# An antibody Fv against a Kytococcus acetyltransferase

The target is a predicted acetyltransferase from Kytococcus, or possibly one domain of it: MSEVTIRSNPETSRYEALLDGEVVGLADYRLAGQTMEITHTETDAGHQGQGIAGQVVRTALDDARSKGLSVIPTCPYVENWISEHPDYQDLLAEKR

The starting Fv is: VH: QVQLQESGPGLVAPSQSLSITCTVSGFELEYDAVNWVRQPPGKGLEWLGMIAASGKTFYNSALKSRLSISKDNSKSQVFLKMNSLHTDDTARYYCARSWGSTMEYWGQGTTLTVSS VL: DIVLTQSPASLSASVGETVTITCRASGNVKFLLAWYQQKQGKSPQLLVYYTTRLADGVPSRFSGSGSGTQYSLKINSLQPDDFGSYYCQHTTKLPRTFGGGTKLEIK

Predicted complex (target, then binder):
Amino acid sequence: MSEVTIRSNPETSRYEALLDGEVVGLADYRLAGQTMEITHTETDAGHQGQGIAGQVVRTALDDARSKGLSVIPTCPYVENWISEHPDYQDLLAEKR
Amino acid sequence: QVQLQESGPGLVAPSQSLSITCTVSGFELEYDAVNWVRQPPGKGLEWLGMIAASGKTFYNSALKSRLSISKDNSKSQVFLKMNSLHTDDTARYYCARSWGSTMEYWGQGTTLTVSS
Amino acid sequence: DIVLTQSPASLSASVGETVTITCRASGNVKFLLAWYQQKQGKSPQLLVYYTTRLADGVPSRFSGSGSGTQYSLKINSLQPDDFGSYYCQHTTKLPRTFGGGTKLEIK
Repeated sequence: MSEVTIRSNPETSRYEALLDGEVVGLADYRLAGQTMEITHTETDAGHQGQGIAGQVVRTALDDARSKGLSVIPTCPYVENWISEHPDYQDLLAEKR
Repeated sequence: QVQLQESGPGLVAPSQSLSITCTVSGFELEYDAVNWVRQPPGKGLEWLGMIAASGKTFYNSALKSRLSISKDNSKSQVFLKMNSLHTDDTARYYCARSWGSTMEYWGQGTTLTVSS
Repeated sequence: DIVLTQSPASLSASVGETVTITCRASGNVKFLLAWYQQKQGKSPQLLVYYTTRLADGVPSRFSGSGSGTQYSLKINSLQPDDFGSYYCQHTTKLPRTFGGGTKLEIK
């Protein structure tokens, strides 16, 4: 019931975590060609420490994989998250 | 470098229609949204609407019946059309790129005067 | 539509003073609130997003705060370059709206 759900909001280029219909967390991204750059994450101050940011990031990365996108984690939180989750490191954009 | 530049007719008579063009460079319209904002002389900012990367449009509820936003991705142009102009539509009109929650890059604006 | 009410509408202050501008929303905007600065004759520029985050190049003497329906922009130690108009904006839902503005003038 009071469970966080994650949705894609392509009109504003972000993934959003929702609790009772209200945004409590997000990840901003920018698409360019076959690459998703994840530029910023934010969690509502009243909801920190509940794993919301990690859930948003996981969902964004899973969605990128399903769409055949590579990822550039310019957000420090996302970069660190990926460094701690080896199964997601294959998404990292190769050097050009 | 991201740049946006508005161009429009400058002076238009009441009851006629307006078309303003926003020409962009430094980014692709397929990936970023563009907003229209106006500012009457000596007054505040009013959001008019947005065209998303997908081409979907969203409008200020009070003006929706008179506004149309479109774009041509290949020409890097966004268009604002407003019908049934009033003298109250006199303002400086801006286009601005948004991405996520913010309008980071703004054009210099173009002034529209609606007068007989 | 969410209506943003700024106060004060205008404010006079001296260089070196600290000022606070407020923005009250007619509905809960959560943390999705931004502040813009507009100097005389110029386009608006982003100062603060997500309530507290400073845009690139914005000095640390600017700070944003708030939650729910009440938000503030604080400017410590005013500089000559800070005089102009300030607008809040929400991005919680569409349509997006701006506050009515606060004009900050040198005393």

The site lies mostly on the target's strands, where hydrophobic Val23, Val24, Leu26 and Leu31 sit among polar Arg14, Glu22, Asp28, Arg30, His40 and Glu42. Loops add Glu11, Thr12, Gly33 and Asp44. All structures and binding effects described here come from computer prediction, not from experiments.

Numbering runs sequentially along each chain rather than following an antibody scheme. Binder residues are marked VH or VL, and the others belong to the target. Each trial is compared with the baseline, meaning the best design so far.

## Across the VH and VL loops

Trial 1 combines VH Y31K, VH F58L and VL T91S. In CDR-H1, VH Tyr31 rests against target Leu31 and Ala32 and hydrogen-bonds to the Gly33 backbone. VH Phe58 in CDR-H2 contacts Glu11, and the backbone of VL Thr91 in CDR-L3 bonds to Arg14.

Computed binding drops sharply, and the variant has no reliable placement on the target. Losing the tyrosine's ring and hydroxyl is a plausible cause, but three simultaneous changes leave the blame uncertain.

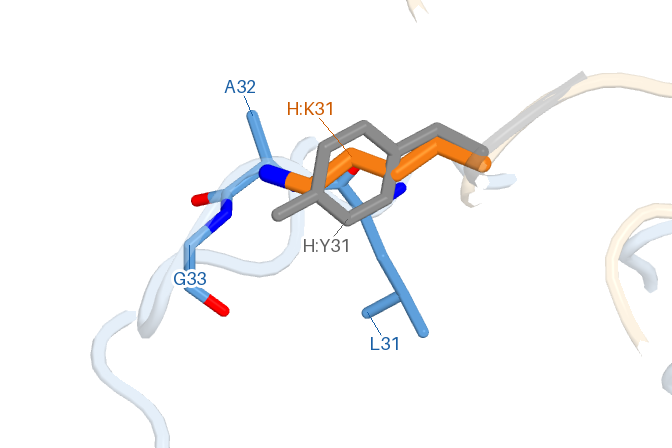
VH Y31K is overlaid on the baseline pose near target Leu31, Ala32 and Gly33, with the old side chain gray, the new one orange and target residues blue. Each close-up shows one of several predicted models, with close polar atoms joined by dashes; the text follows the consensus of the predictions, so the two can differ.

Trial 2 makes VH S101K, VL Y50F and VL T91V. VH Ser101 in CDR-H3 and the VL Thr91 backbone both hydrogen-bond to target Arg14. VL Tyr50 in CDR-L2 lies across Leu26, Asp28 and His40, with a hydrogen bond to Asp28.

This variant ranks far lower, and its pose is unresolved. Phenylalanine has no hydroxyl to offer Asp28, while lysine could bring positive charge close to Arg14. Either might be costly.

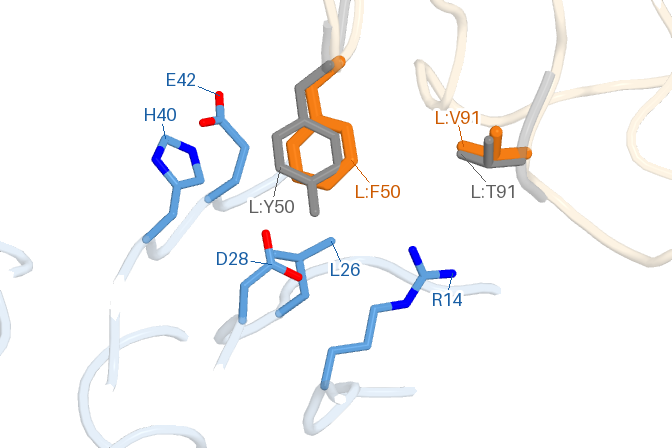
VL Y50F and T91V are overlaid on the baseline pose near target Arg14, Leu26, Asp28 and His40.

Trial 3 pairs VH A52S with VL R53N. VH Ala52 in CDR-H2 touches target Glu11, while VL Arg53 in CDR-L2 leans on His40 and forms a salt bridge with Glu42.

Computed binding goes up, and both changes enter the baseline. VH Ser52 still contacts Glu11, VL Asn53 hydrogen-bonds to Glu42, and VH Trp99 gains contact with Asp28. Short polar groups may suit these acids well, though neither change is tested alone. The salt bridge, at least, appears dispensable.

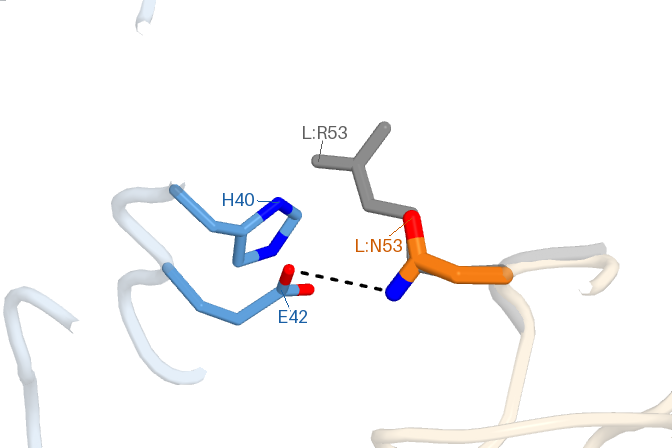
VL R53N is shown with target His40 and Glu42.

## CDR-H3, CDR-L2 and the contacts around Glu11

Trial 4 tries VH S101T and VL Y50V. The serine bonds to target Arg14, and the tyrosine now covers Glu42 as well as Leu26, His40 and its hydrogen-bond partner Asp28.

The result is a steep fall in computed binding, with no dependable pose. Valine can neither span that surface nor bond to Asp28, which makes it the likelier culprit, although threonine's extra methyl may also crowd CDR-H3.

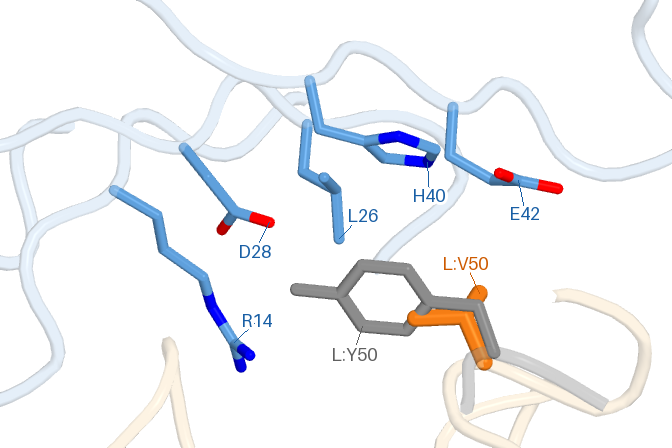
VL Y50V is overlaid on the baseline pose near target Leu26, Asp28, His40 and Glu42.

Trial 5 brings in VH K56R and VH G100A. VH Lys56 in CDR-H2 makes a salt bridge with target Glu11, and VH Gly100 in CDR-H3 shares a backbone-to-backbone hydrogen bond with Thr12.

The pair ranks lower. VH Arg56 keeps the salt bridge, but VH Ala100 loses the Thr12 bond and only grazes Asp28. Neighboring VH Trp99 comes away from Asp28, Arg30 and Thr39. This suggests that the loop's shape relies on glycine's small size or backbone freedom.

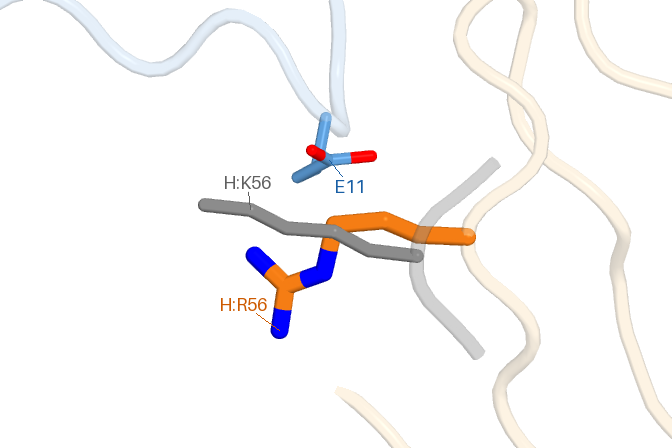
VH K56R is shown with target Glu11.

Trial 6 changes adjacent residues, VL Y49S and VL Y50H. Framework residue VL Tyr49 just brushes target His40, while VL Tyr50 holds its patch around Asp28.

Computed binding goes down. VL Ser49 makes no lasting contact, and VL His50 keeps Leu26, His40 and the Asp28 hydrogen bond but loses Glu42. Nearby, VL Phe31 leaves Val24 and VL Leu32 shifts from Val23 to Leu26. Histidine seems a partial substitute for tyrosine, though removing the adjacent ring could also explain the rearrangement.

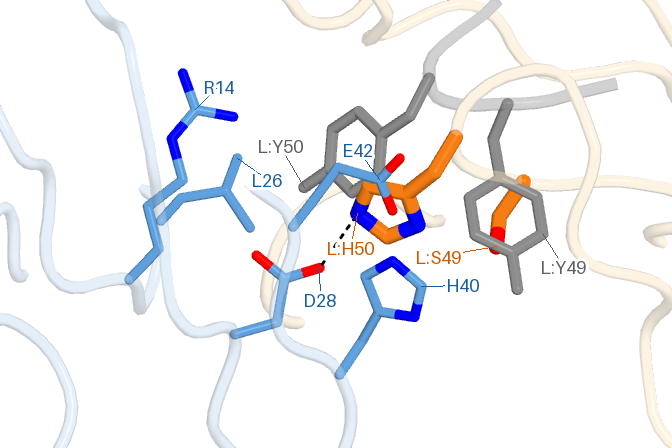
VL Y49S and Y50H are shown with target Leu26, Asp28, His40 and Glu42.

Trial 7 tests VH F58H alone, replacing a ring that sits against target Glu11.

The ranking is essentially unchanged, so the baseline keeps phenylalanine. VH His58 hydrogen-bonds to Glu11, but the salt bridge from VH Lys56 disappears. One polar interaction with this carboxylate has probably just been traded for another.

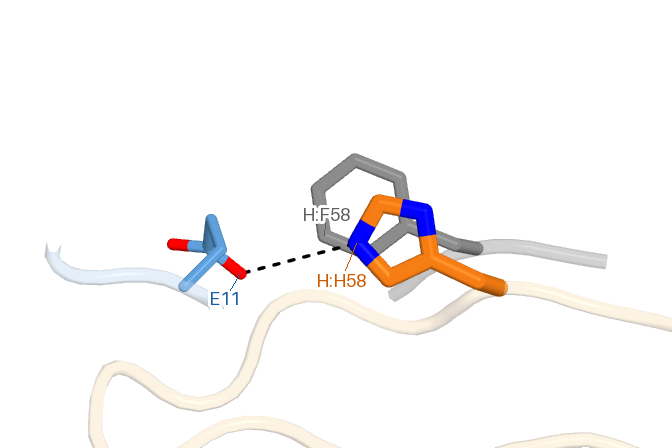
VH F58H is shown with target Glu11.

Trial 8 combines VH Y31M and VL Y50W. The VH tyrosine contacts the target from Leu31 to Gly33, and the VL tyrosine lies over Leu26, Asp28, His40 and Glu42.

Computed binding falls a long way, and no pose can be trusted. Methionine cannot reproduce the bond to Gly33, while tryptophan is bulkier than tyrosine and holds its donor in a different place. Either mismatch could be responsible.

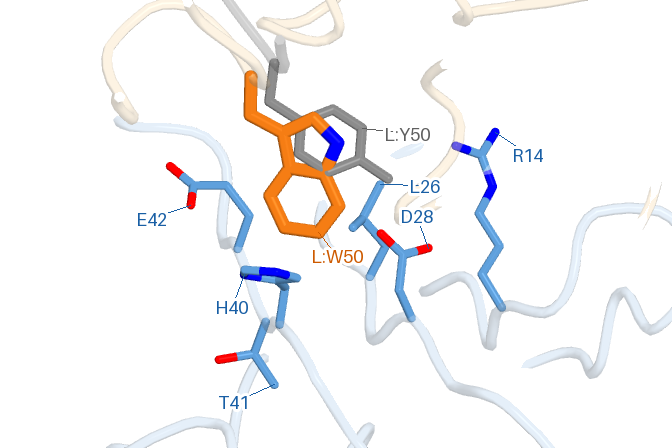
VL Y50W is shown with target Leu26, Asp28, His40 and Glu42.

## CDR-L3 and CDR-L1 near Arg14 and Glu22

Trial 9 is the single change VL T91L, at a residue that bonds to target Arg14 through its backbone.

It ranks higher and becomes the baseline. VL Leu91 keeps the same bond, so the contacts do not explain the gain. In fact, VH Trp99 loses Asp28, VH Gly100 loses its Thr12 bond, and VL Arg96 ends up near the like-charged Arg14. Leucine may support the loop better from within the Fv, but that is speculation.

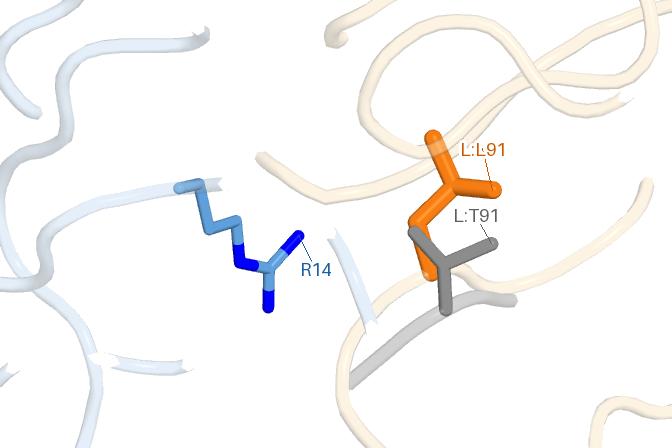
VL T91L is shown with target Arg14.

Trial 10 revisits VH F58H together with VL K30S and VL T92V. VH Phe58 contacts target Glu11, VL Lys30 in CDR-L1 forms a salt bridge with Glu22, and VL Thr92 scarcely reaches Arg14.

Computed binding rises, and all three changes are carried forward. VH His58 bonds to Glu11, VL Ser30 bonds to Glu22 and touches Val23, and the VL Val92 backbone bonds to Arg14. VL Tyr50 gives up Glu42. Since VH F58H was neutral on an earlier baseline, the VL changes probably matter more, perhaps by seating their loops closer. Their individual shares are unknown.

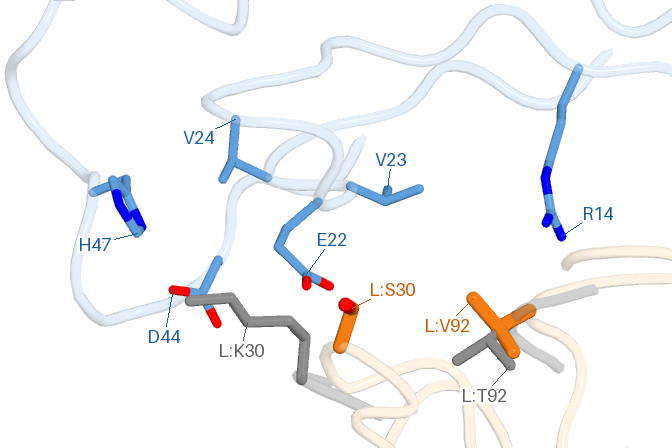
VL K30S and T92V are shown with target Arg14, Glu22 and Val23.

## CDR-H1 and CDR-H3 near Arg30 and Asp28

Trial 11 makes VH D32Y, VH W99E and VL L33V. VH Asp32 is by now only in marginal contact with target Arg30, VH Trp99 rests on that arginine, and VL Leu33 has no regular target contact.

The variant ranks lower. VH Tyr32 lies against Arg30 and VH Glu99 forms a salt bridge with it, while VL Val33 stays off the target. However, VH Tyr31 loses Leu31 and Gly33, including the hydrogen bond. The new charge pair and small gains in VL apparently cannot repay that loss and the missing tryptophan ring.

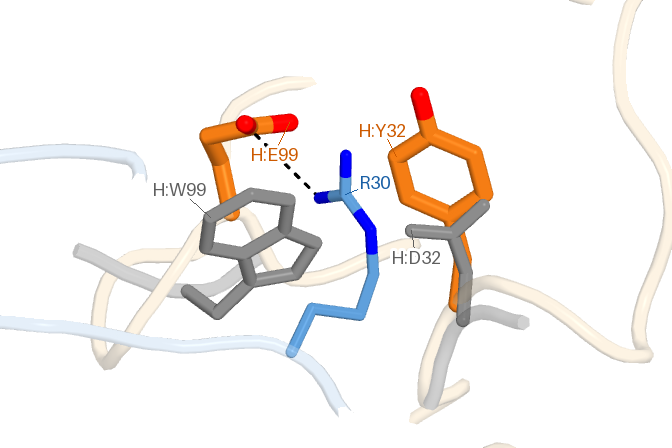
VH W99E and D32Y are shown with target Arg30, with the old binder overlaid on the new pose.

Trial 12 isolates VH S101R. In this baseline the serine makes only glancing contact with target Asp28.

Computed binding goes down sharply, leaving no credible pose. Arginine might seem a natural partner for Asp28, but this position originally bonded to Arg14. Crowding, charge repulsion or both are likely, consistent with the lysine variant in trial 2.

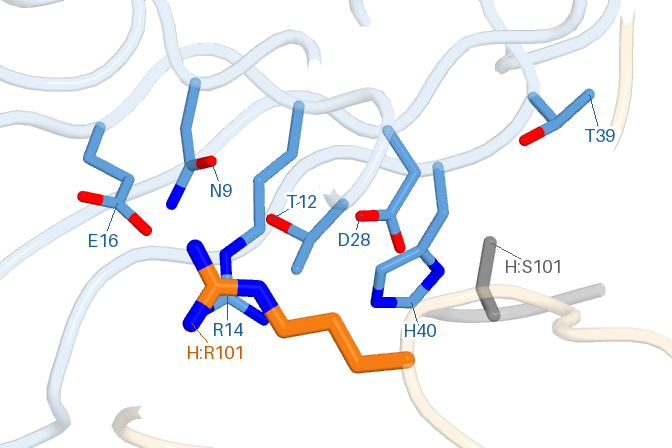
VH S101R is overlaid on the baseline pose near target Thr12, Arg14, Asp28 and His40.

Trial 13 joins VH Y31S to VH S101R. It replaces the tyrosine that covers target Leu31, Ala32 and Gly33, along with the serine beside Asp28.

This too ranks far lower and lacks a settled pose. The arginine is enough to do that, so little can be learned here about VH Ser31.

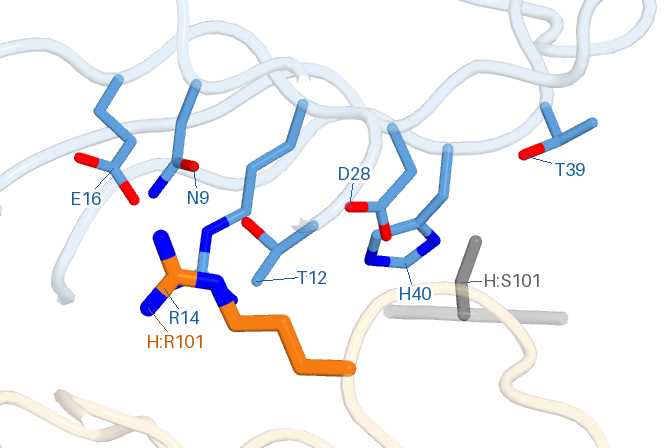
VH S101R is overlaid on the baseline pose near target Arg14, Glu16, Asp28 and Thr39.

## Around the Glu11 loop and the Gly33 edge

Trial 14 combines VH S54T, VL V29I and VL L94F. VH Ser54 skims target Glu11, VL Val29 has no consistent target contact, and VL Leu94 sits against Thr12.

Computed binding stays about level, and the changes are not kept. VH Thr54 and VL Ile29 behave like their predecessors, while VL Phe94 only brushes Glu11 and Thr12. VL Arg96 gains a bond to Thr12 as VL Val92 loses its bond to Arg14, so the effects may cancel.

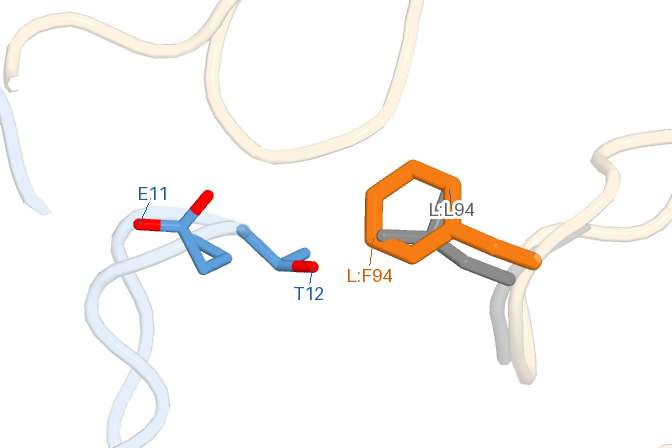
VL L94F is shown with target Glu11 and Thr12.

Trial 15 tries VH Y31S, VH D32Y and VH K56S. VH Tyr31 holds the target's Leu31 to Gly33 stretch, VH Asp32 lightly touches Arg30, and VH Lys56 lies against Glu11.

The design ranks much lower. VH Ser31 and VH Tyr32 both contact Arg30, the tyrosine with a hydrogen bond, but VH Ser56 leaves the target and VL Ser30 loses its Glu22 bond. Extra contact with Arg30 seems a poor exchange for the hold around Gly33.

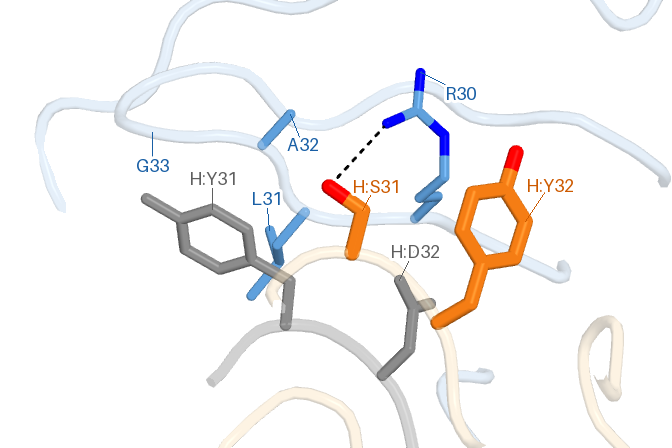
VH Y31S and D32Y are shown with target Arg30, Leu31, Ala32 and Gly33.

Trial 16 makes only VH M50F, at a CDR-H2 residue on the fringe of target Glu11.

Computed binding declines. VH Phe50 is just as marginal a contact, yet the distant bond between VL Ser30 and Glu22 is lost. The rigid ring may shift how the Fv sits, though the local contacts offer no explanation.

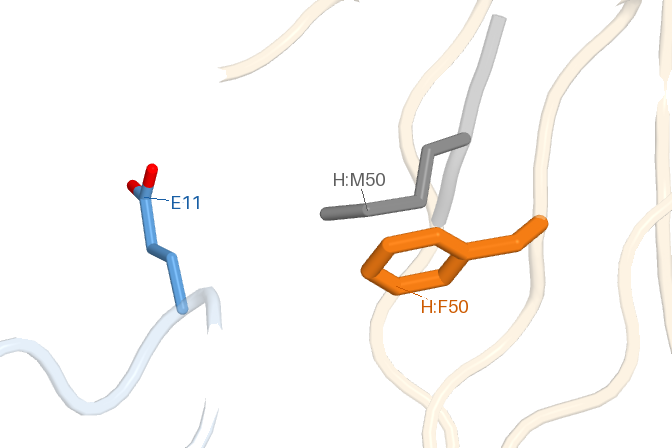
VH M50F is shown with target Glu11.

Trial 17 pairs VH T102E with VL V92L. VH Thr102 in CDR-H3 makes no sustained target contact, and the VL Val92 backbone bonds to target Arg14.

The ranking goes down. VL Leu92 preserves the bond, but VH Glu102 sits near Asp28, and VH Tyr31 loses its hold on Gly33. Repulsion between the two acids is the more obvious explanation, though leucine is not ruled out.

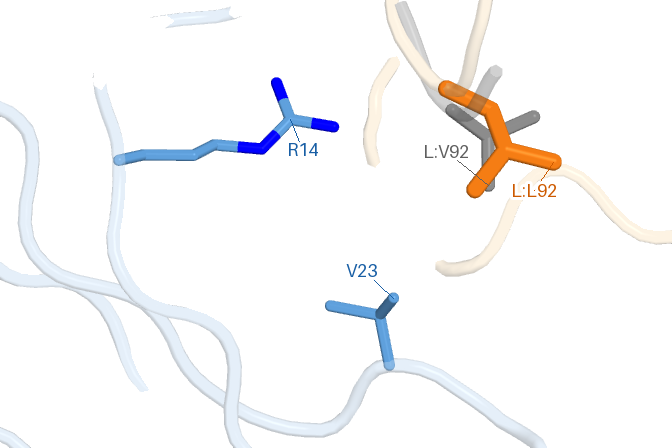
VL V92L is shown with target Arg14 and Val23.

Trial 18 makes VH Y31S and VH D32Y, leaving VH Lys56 in place. The old residues contact target Leu31 to Gly33 and, faintly, Arg30.

Computed binding drops steeply, with no reliable pose, so VH K56S is not needed for a loss like that of trial 15. VH D32Y accompanied a smaller drop in trial 11, which points toward losing VH Tyr31 without proving it.

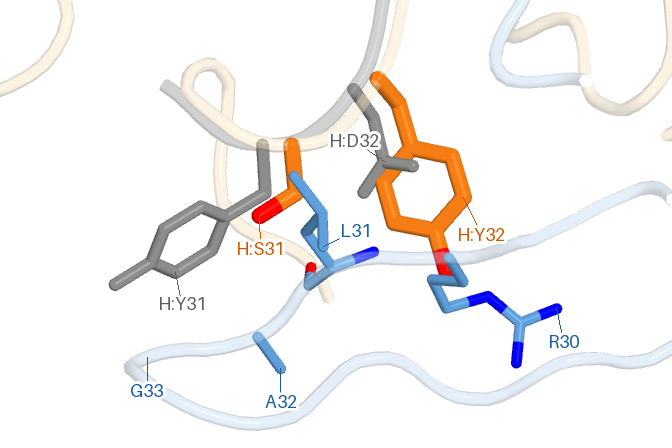
VH Y31S and D32Y are overlaid on the baseline pose near target Arg30, Leu31, Ala32 and Gly33.

## The whole interface

The best design is the one from trial 10, carrying VH A52S and F58H with VL K30S, R53N, T91L and T92V: VH: QVQLQESGPGLVAPSQSLSITCTVSGFELEYDAVNWVRQPPGKGLEWLGMISASGKTHYNSALKSRLSISKDNSKSQVFLKMNSLHTDDTARYYCARSWGSTMEYWGQGTTLTVSS VL: DIVLTQSPASLSASVGETVTITCRASGNVSFLLAWYQQKQGKSPQLLVYYTTNLADGVPSRFSGSGSGTQYSLKINSLQPDDFGSYYCQHLVKLPRTFGGGTKLEIK

It ranks far higher than the starting Fv in computed binding, and its interface is predicted with confidence.

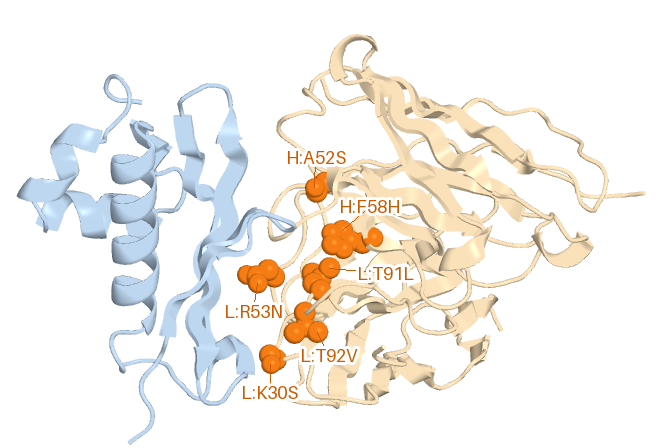
The final complex is shown with the target pale blue, the binder pale orange and side chains that differ from the start as orange spheres.

The predictions favor two tyrosines that combine packing with a hydrogen bond: VH Tyr31 on target Leu31 to Gly33, and VL Tyr50 over Leu26, Asp28 and His40. Every variant replacing either ranks lower, although always with other changes present. VH Trp99 covers Arg30, and hydrophobic VL Phe31 and Leu32 cover Val23, Val24 and Leu26, though those two VL positions were never varied.

At the surrounding acids, the favored design uses compact hydrogen-bonding groups: VH Ser52 and His58 at Glu11, VL Ser30 at Glu22 and VL Asn53 at Glu42. Target Arg14 is met by the backbone of VL Leu91 and Val92, with leucine at VL 91 the only change shown to raise computed binding on its own.

The predictions favor keeping VH Gly100 and Ser101 small. They argue against a long positive side chain at VH 101, phenylalanine at VH 50 and, less certainly, an acid at VH 102 or extra Arg30 contacts that come at the expense of VH Tyr31.